# A minibinder against a YbjN domain-containing protein

The surface we are looking at is a stretch of β-strands, together with nearby loops and a few helical residues. It belongs to our target, a YbjN domain-containing protein from Nocardioidaceae, and the binder that is to cover it has 64 residues.

Target sequence: MSPADVVRTWLEDNEIAFEETEEGTFSFSLPGEKKLQTPVRLDLGPHALGVHAFVCRRPDEEFERVYRWLLERNMRMYAVAFGIDHHGDIYLDARLPLSSVTTDDLDRLLGSVLTYADEAFNTILELGFESSIRKEWAWRIERGESTANLEAFRGWLEQ

Starting binder: MKFIIEAIFINEEKNEKGEKEVFVSVAYKDDEGDYRYLEFNFFIKDESEIGEKIAEKLIEFLRR

Backbone model:
Amino acid sequence: MSPADVVRTWLEDNEIAFEETEEGTFSFSLPGEKKLQTPVRLDLGPHALGVHAFVCRRPDEEFERVYRWLLERNMRMYAVAFGIDHHGDIYLDARLPLSSVTTDDLDRLLGSVLTYADEAFNTILELGFESSIRKEWAWRIERGESTANLEAFRGWLEQ
Amino acid sequence: MKFIIEAIFINEEKNEKGEKEVFVSVAYKDDEGDYRYLEFNFFIKDESEIGEKIAEKLIEFLRR
């Protein structure tokens, strides 16, 4: 089975809708609890499968605190790492040798990507988006809108 | 520029005005060839409004 067939099989087995924009490039999203959707792009190269999961845009503030937290967390993570692109956007990134592209290895790797993205999301927002969160909270209170999506931040929003 | 709509999530819980909140994730390649993501949200009273409101957000983005 080709590496591309392994990726297609994994996506189909997990009932994940995807787009194959070029041979060897796969785009899809993984659903989470805190981060509702984590966009993922897989790129088959001549030697490895590249995995690129979008976590969050560049933080509004406190860049050093956010990026330090990410670097420290990387030290305890399985086979994937947080990184930034040259725009400062935050990704989870991995490369899997083609010989390791199996449905079992993809399942473990992409399950970890989803877990790490979802677990980190609120912390990244607390550290790097406080001003924006406070504005959004105030706007939702003023309009009488639900604040359910911001409930994780209620403790410090009310201090 | 090619936009790929990665996901459309509709919060079925209506607000006091009877509106649902919609969250959209879009992928695109920028002028440097980097794969980027754009996320936005808006309110609808009817699901038929989703297409036009996505187009409005993409137009706003392209004007920046």

Computation, rather than measurement, supplies every structure here and every verdict on whether binding rises, falls or holds. Each step makes substitutions in the binder and is compared with the parent sequence, meaning the best design so far.

## The binder's strands and loops

Q: Rate Lys17Tyr with Tyr37Trp: positive, negative or null for affinity?

A: Negative, the prediction says. A charged loop residue becomes aromatic, and a ring on the third strand grows. Neither the starting binder nor this variant can be placed reliably on the target, so no contact explains the loss.

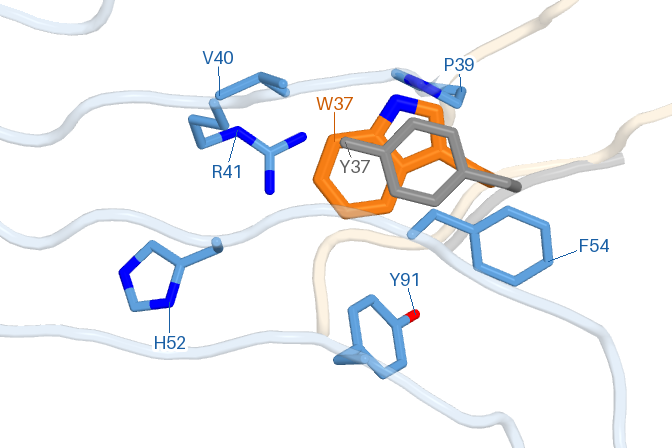
Tyr37Trp, with the old side chain gray, the new one orange and target residues blue, including Pro39, Phe54 and Tyr91. Each close-up shows one of several predicted models, with close polar atoms joined by dashes; a bond that most other predictions lack is treated as absent in the text.

Q: What happens to binding if we go with Arg36Gln?

A: It is predicted to weaken. This third-strand position stays polar but gives up its positive charge and some reach. The charge may matter, although the docking is too uncertain to name a partner for it.

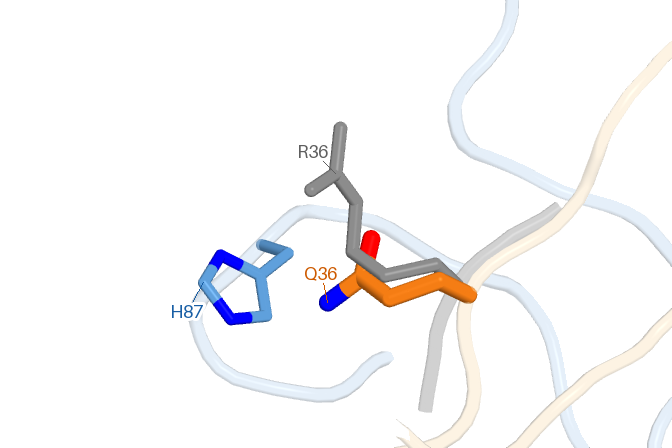
Arg36Gln beside target His87, with the old binder laid onto the new pose.

Q: How does a variant with Glu6Lys and Ser25Ile bind, compared with the parent sequence?

A: About as well, in the model. One substitution reverses a charge on the first strand, and the other puts a branched hydrocarbon on the second. We cannot tell whether both are harmless or their effects cancel, and neither is kept.

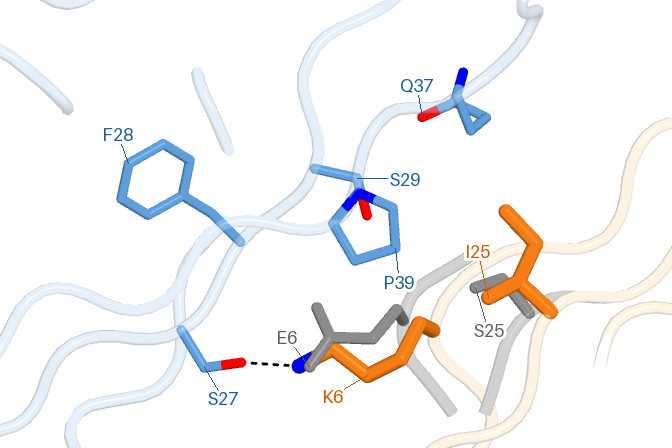
Glu6Lys and Ser25Ile, with target Ser27, Phe28, Ser29, Gln37 and Pro39.

Q: Would Glu39Gln make a stronger or a weaker candidate?

A: Neither; its computed binding seems equivalent. An acid on the third strand becomes an amide of similar size, and the binder's placement remains unresolved.

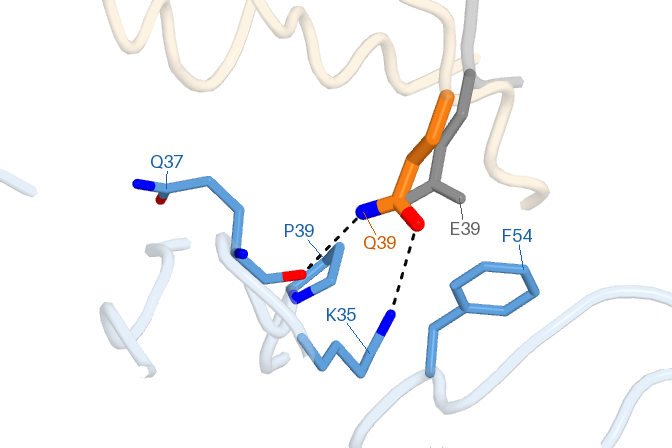
Glu39Gln, with target Lys35, Gln37, Pro39 and Phe54.

Q: Is Tyr37Ala positive, negative or null for affinity?

A: Most likely negative, by the calculation. Alanine removes the aromatic ring and is also less comfortable in a β-strand than tyrosine. Either could contribute, but we have no dependable complex to check.

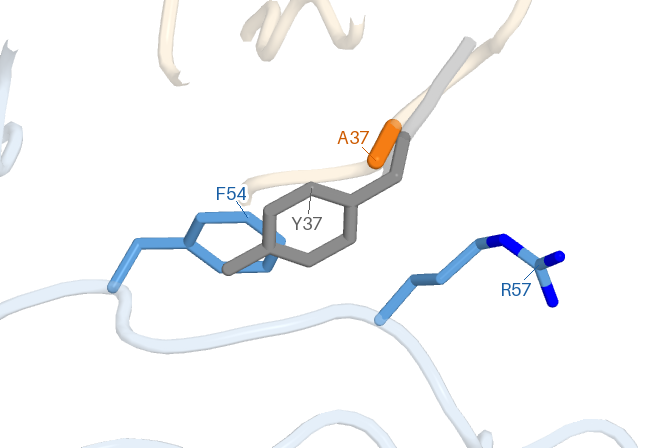
Tyr37Ala, with target Phe54 and Arg57 and the old binder superimposed on the new pose.

Q: What happens if we combine Glu6Tyr and Asp34Gln?

A: Predicted binding gets weaker. The first and third strands each lose an acid, one to an aromatic ring and one to an amide. Because they change together, neither can take the blame alone.

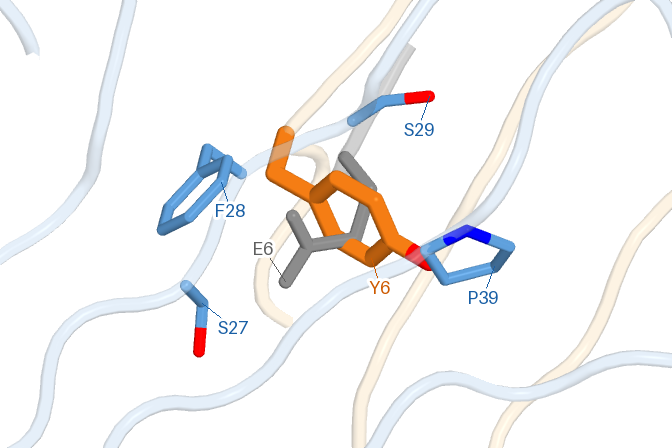
Glu6Tyr, with target Ser27, Phe28, Ser29 and Pro39.

Q: How does Tyr35Trp compare with the parent sequence?

A: It is expected to bind much as the parent does. The larger ring on the third strand seems tolerated, yet the binder still finds no settled position.

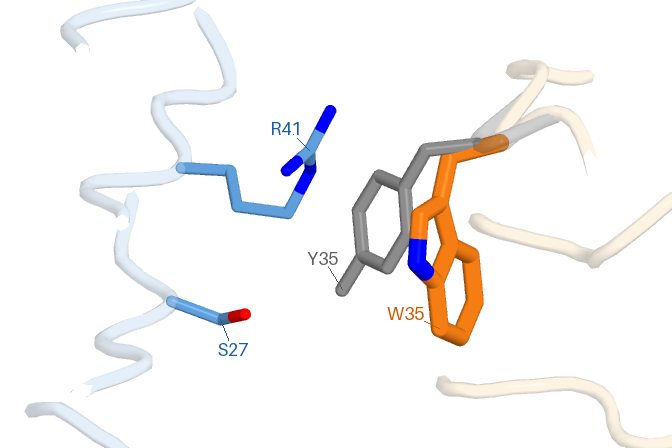
Tyr35Trp, with target Ser27 and Arg41.

Q: Would Phe9Trp with Tyr37Phe be a stronger or a weaker candidate?

A: Weaker, the modelling suggests. A first-strand ring grows while a third-strand ring loses its hydroxyl. Every variant replacing binder Tyr37 has now fared worse, which suggests that tyrosine suits the position, though only alanine was tried alone.

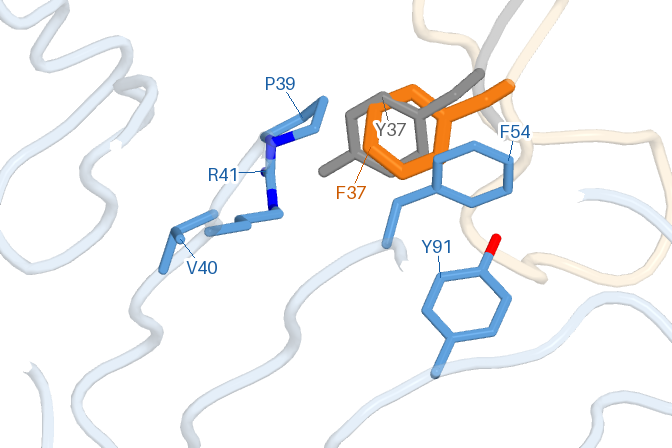
Tyr37Phe, with target residues including Pro39, Phe54 and Tyr91.

Q: How would you rate Phe9Leu with Asp34Ser for affinity?

A: Negative, as computed. The first strand trades an aromatic side chain for an aliphatic one, and the third loses a charge. With no trustworthy binding geometry, the cause stays open.

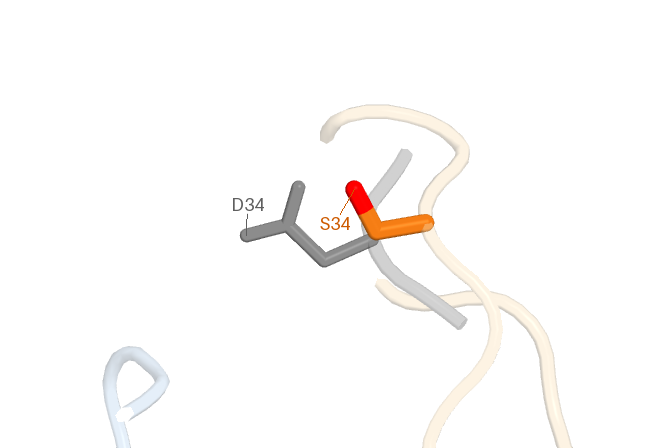
Asp34Ser, with the old binder laid onto the new pose and no target residue near enough to draw.

Q: What happens to binding with Tyr35Phe?

A: Nothing really; the prediction is roughly unchanged. Binder position 35 accepts both alternative rings, at least while the docking is ill defined. The starting binder is still our parent sequence.

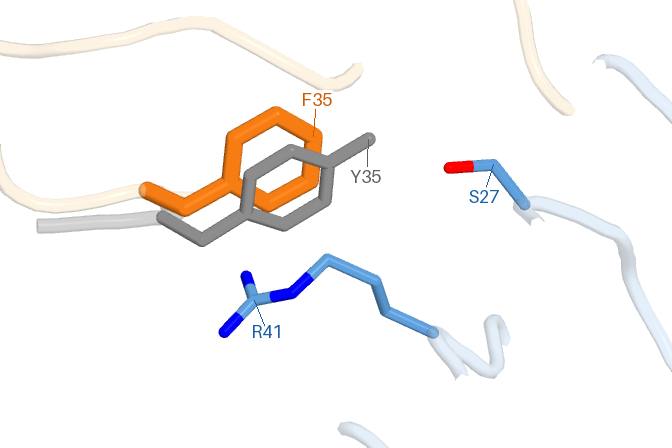
Tyr35Phe, with target Ser27 and Arg41.

## Along the binder's first and second strands

Q: How does Ala27Gln bind, compared with the parent sequence?

A: Far more tightly, according to the prediction, and it becomes the new parent. With alanine at this second-strand position, the binder had no convincing placement. Now it has one, and the glutamine hydrogen bonds to target Ser27.

A methyl group offers a serine hydroxyl no polar partner, whereas glutamine reaches farther and can both donate and accept hydrogen bonds. Plausibly, this helps fix the binder in one orientation, so the gain may reflect a whole interface settling into place.

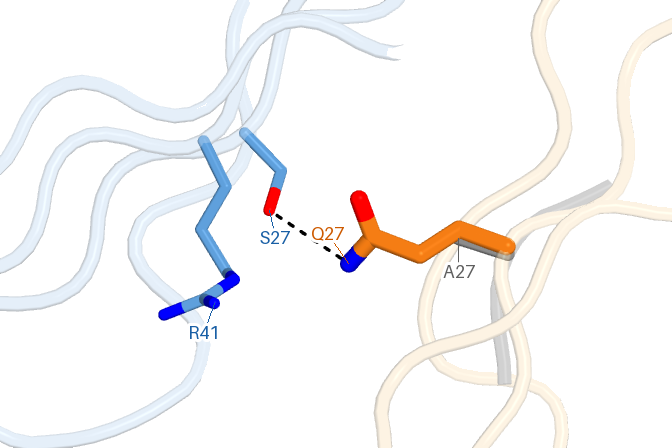
Ala27Gln, with target Ser27 and Arg41.

Q: Would Asn11Arg with Glu13Lys make a stronger or a weaker candidate?

A: Stronger, it seems from the model, and both first-strand substitutions are carried forward. Binder Asn11 made a hydrogen bond to the backbone of target Leu36. Arginine instead bonds to both the backbone and side chain of target Ser29, while lying against target Pro31, Leu36 and Gln37. Its long stem and polar tip suit such a mixed patch.

Binder position 13 rests on target Leu36 before and after. Elsewhere, binder Tyr35 gains a hydrogen bond to target Glu22, and binder Glu6 no longer sits close to that same acid, which should ease repulsion. Arginine makes the more visible difference, but the credit belongs to the pair.

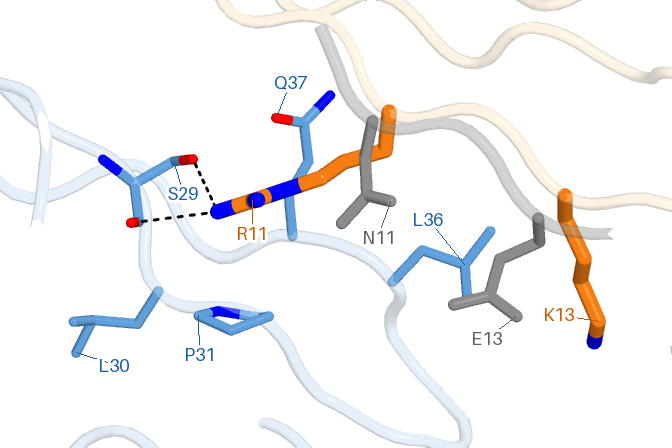
Asn11Arg and Glu13Lys, with target Ser29, Leu30, Pro31, Leu36 and Gln37.

Q: Rate Glu6Leu: positive, negative or null?

A: Null, most likely, for predicted affinity. The glutamate on the first strand only grazes target Thr21, and leucine does no more. Removing the negative charge apparently achieves little by itself, so the parent stays.

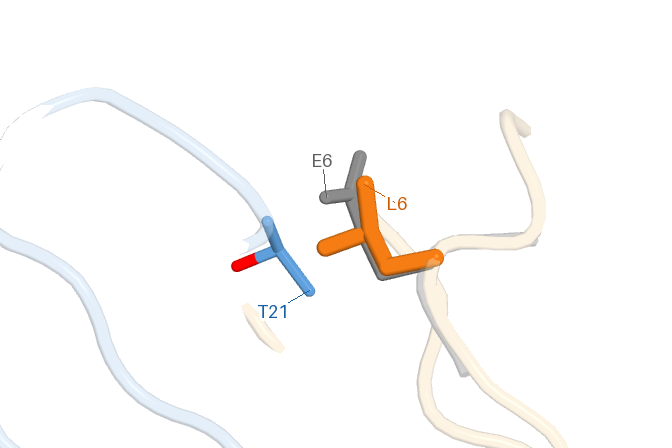
Glu6Leu beside target Thr21.

Q: What happens if we go with Glu6Lys?

A: Computed binding improves, and this variant becomes the parent sequence. Where glutamate hardly reached target Thr21, lysine lies against it and hydrogen bonds to its backbone. Binder Tyr35 also gains a hydrogen bond to that threonine and packing against target Glu22, while binder Phe43 loses its contact with target Glu145.

Since leucine brought no gain, lysine's reach and hydrogen-bond donor probably matter. Its charge may also suit nearby target Glu22, though no salt bridge between them appears. Recall that Glu6Lys made no difference alongside Ser25Ile in the starting binder. Its benefit may require an established interface, or the isoleucine may have masked it.

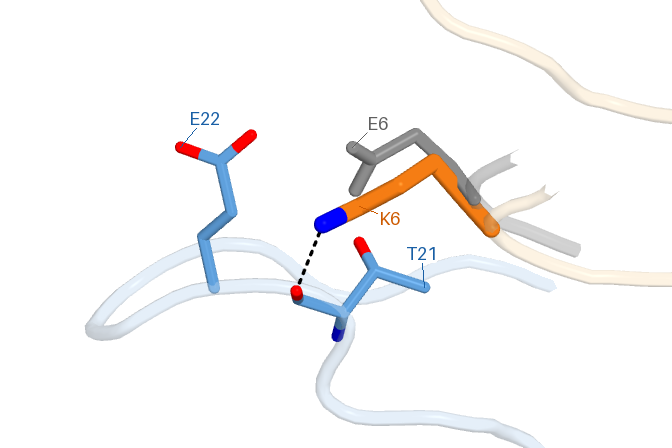
Glu6Lys, with target Thr21 and Glu22.

## The target's loops and adjoining strands

Q: How does Asp34Ser alone compare with the parent sequence?

A: It is modelled to bind about equally well, and it is not adopted. The aspartate on the binder's third strand hydrogen bonds to His86 in a target loop, whereas serine has no lasting contact. That bond seems dispensable, perhaps because water can satisfy the same groups.

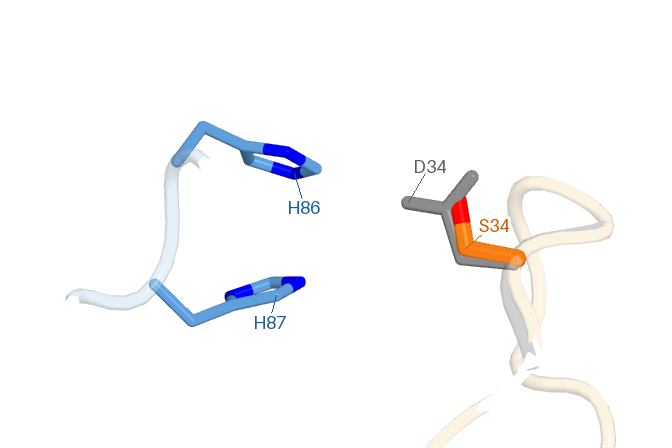
Asp34Ser, with target His86 and His87.

Q: Would Arg11Trp with Asn41Gln be stronger or weaker?

A: Weaker, by prediction, so we keep the parent. Tryptophan still lies against target Leu36 and Gln37, but lacks arginine's hydrogen bonds to target Ser29 and its contact with target Pro31. Nearby, binder Phe9 loses its backbone hydrogen bond to target Gln37 and its packing against target Pro39.

On the third strand, binder position 41 only brushes target Arg140 and Asn149 with either amide. The contacts therefore point toward the rigid indole being a poor substitute for arginine, although this step does not isolate it.

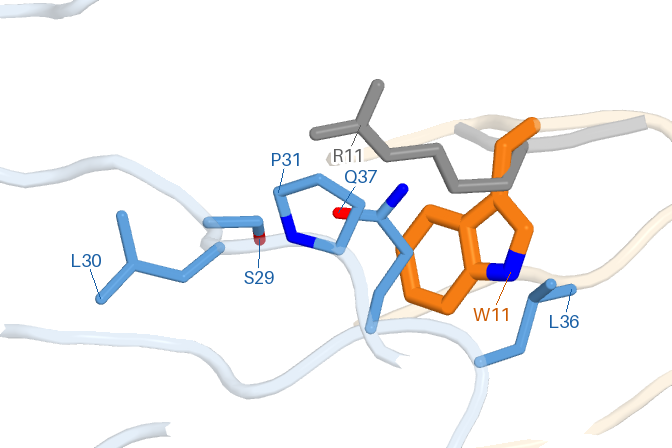
Arg11Trp, with target Ser29, Leu30, Pro31, Leu36 and Gln37.

Q: Is Phe23Tyr positive, negative or null for affinity?

A: Null, as far as the calculation can tell, and phenylalanine stays. Either ring on the second strand rests against target Leu36, and the backbone hydrogen bond to target Gln37 persists. The added hydroxyl finds no new partner, which probably explains the tie.

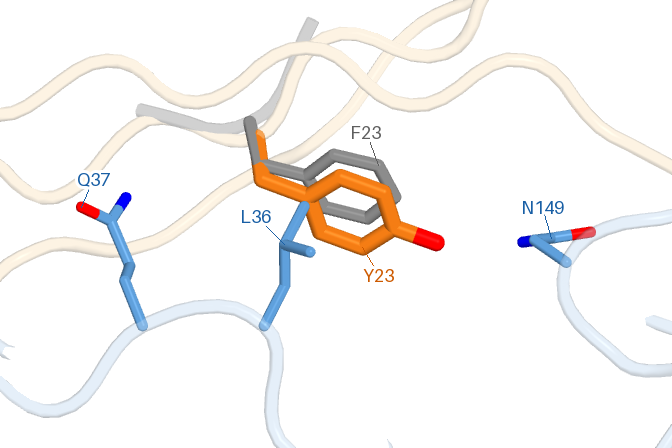
Phe23Tyr, with target Leu36, Gln37 and Asn149.

Q: What happens to binding with Phe9Ile?

A: It is expected to weaken, and the substitution is dropped. On the first strand, phenylalanine spreads across target Ser27, Phe28, Ser29 and Pro39, with a backbone hydrogen bond to target Gln37. Isoleucine retains only the contacts with target Phe28 and Ser29.

The changes extend along the interface. Binder Lys6 and Tyr35 both lose their hydrogen bonds to target Thr21, and packing against target Glu22 passes from the tyrosine to the lysine. A broad, flat ring may seat the binder better than a branched chain does. The earlier tryptophan and leucine variants also fared worse, consistent with a particular fit for phenylalanine, but each carried a second substitution and lacked a reliable placement.

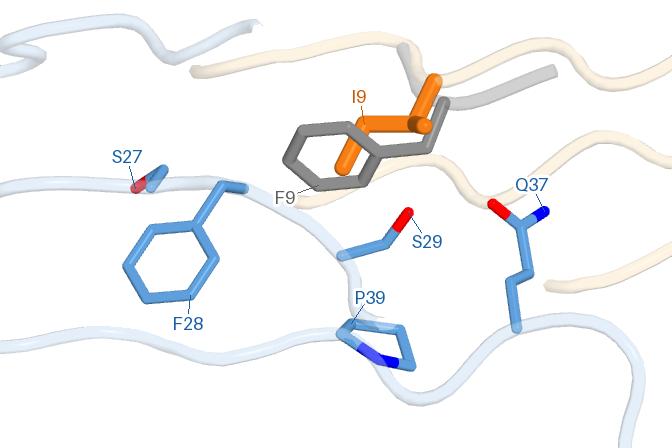
Phe9Ile, with target Ser27, Phe28, Ser29, Gln37 and Pro39.

## The interface as a whole

The best design carries Ala27Gln, Asn11Arg, Glu13Lys and Glu6Lys. It is predicted to bind far better than the starting binder, with a confidently modelled interface.

Final binder: MKFIIKAIFIREKKNEKGEKEVFVSVQYKDDEGDYRYLEFNFFIKDESEIGEKIAEKLIEFLRR

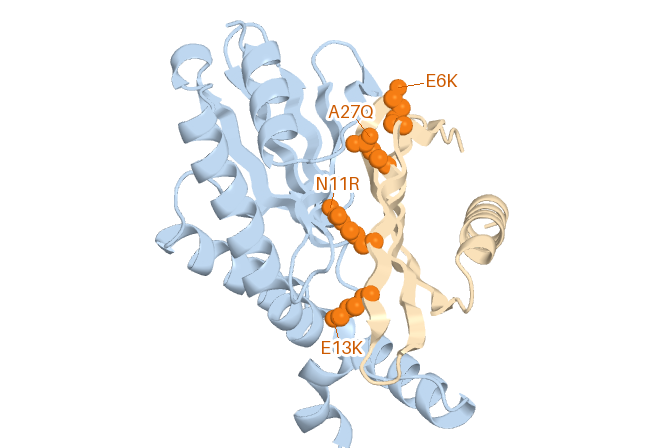
The final complex, with the target pale blue, the binder pale orange and side chains that differ from the start as orange spheres.

So what does this target want? Along its strands, the predictions favor long polar side chains that reach hydroxyls and backbone groups. Glutamine at binder position 27, facing target Ser27, brings the largest gain. Lysine at binder position 6 engages target Thr21. Arginine at binder position 11, favored together with lysine at 13, bonds to target Ser29 and covers the neighboring patch.

They also favor keeping aromatic rings: binder Phe9 across target Ser27 to Ser29, and binder Tyr37 against target Pro39, Phe54 and Tyr91. Binder position 23 accepts phenylalanine or tyrosine against target Leu36. Binder Tyr35 bonds to target Thr21 and Glu22 in the final model, so its early tolerance of other rings may no longer hold.

Modelled salt bridges join binder Glu21, Lys29 and Arg36 to target Arg140, Glu22 and Asp89, respectively. Of these binder residues only Arg36 was varied, and glutamine fared worse there.

The predictions argue against replacing binder Phe9 or Tyr37, neutralizing binder Arg36 or, less certainly, putting a bulky ring at binder position 11. They favor preserving the existing aromatic contacts and adding hydrogen-bonding reach around them.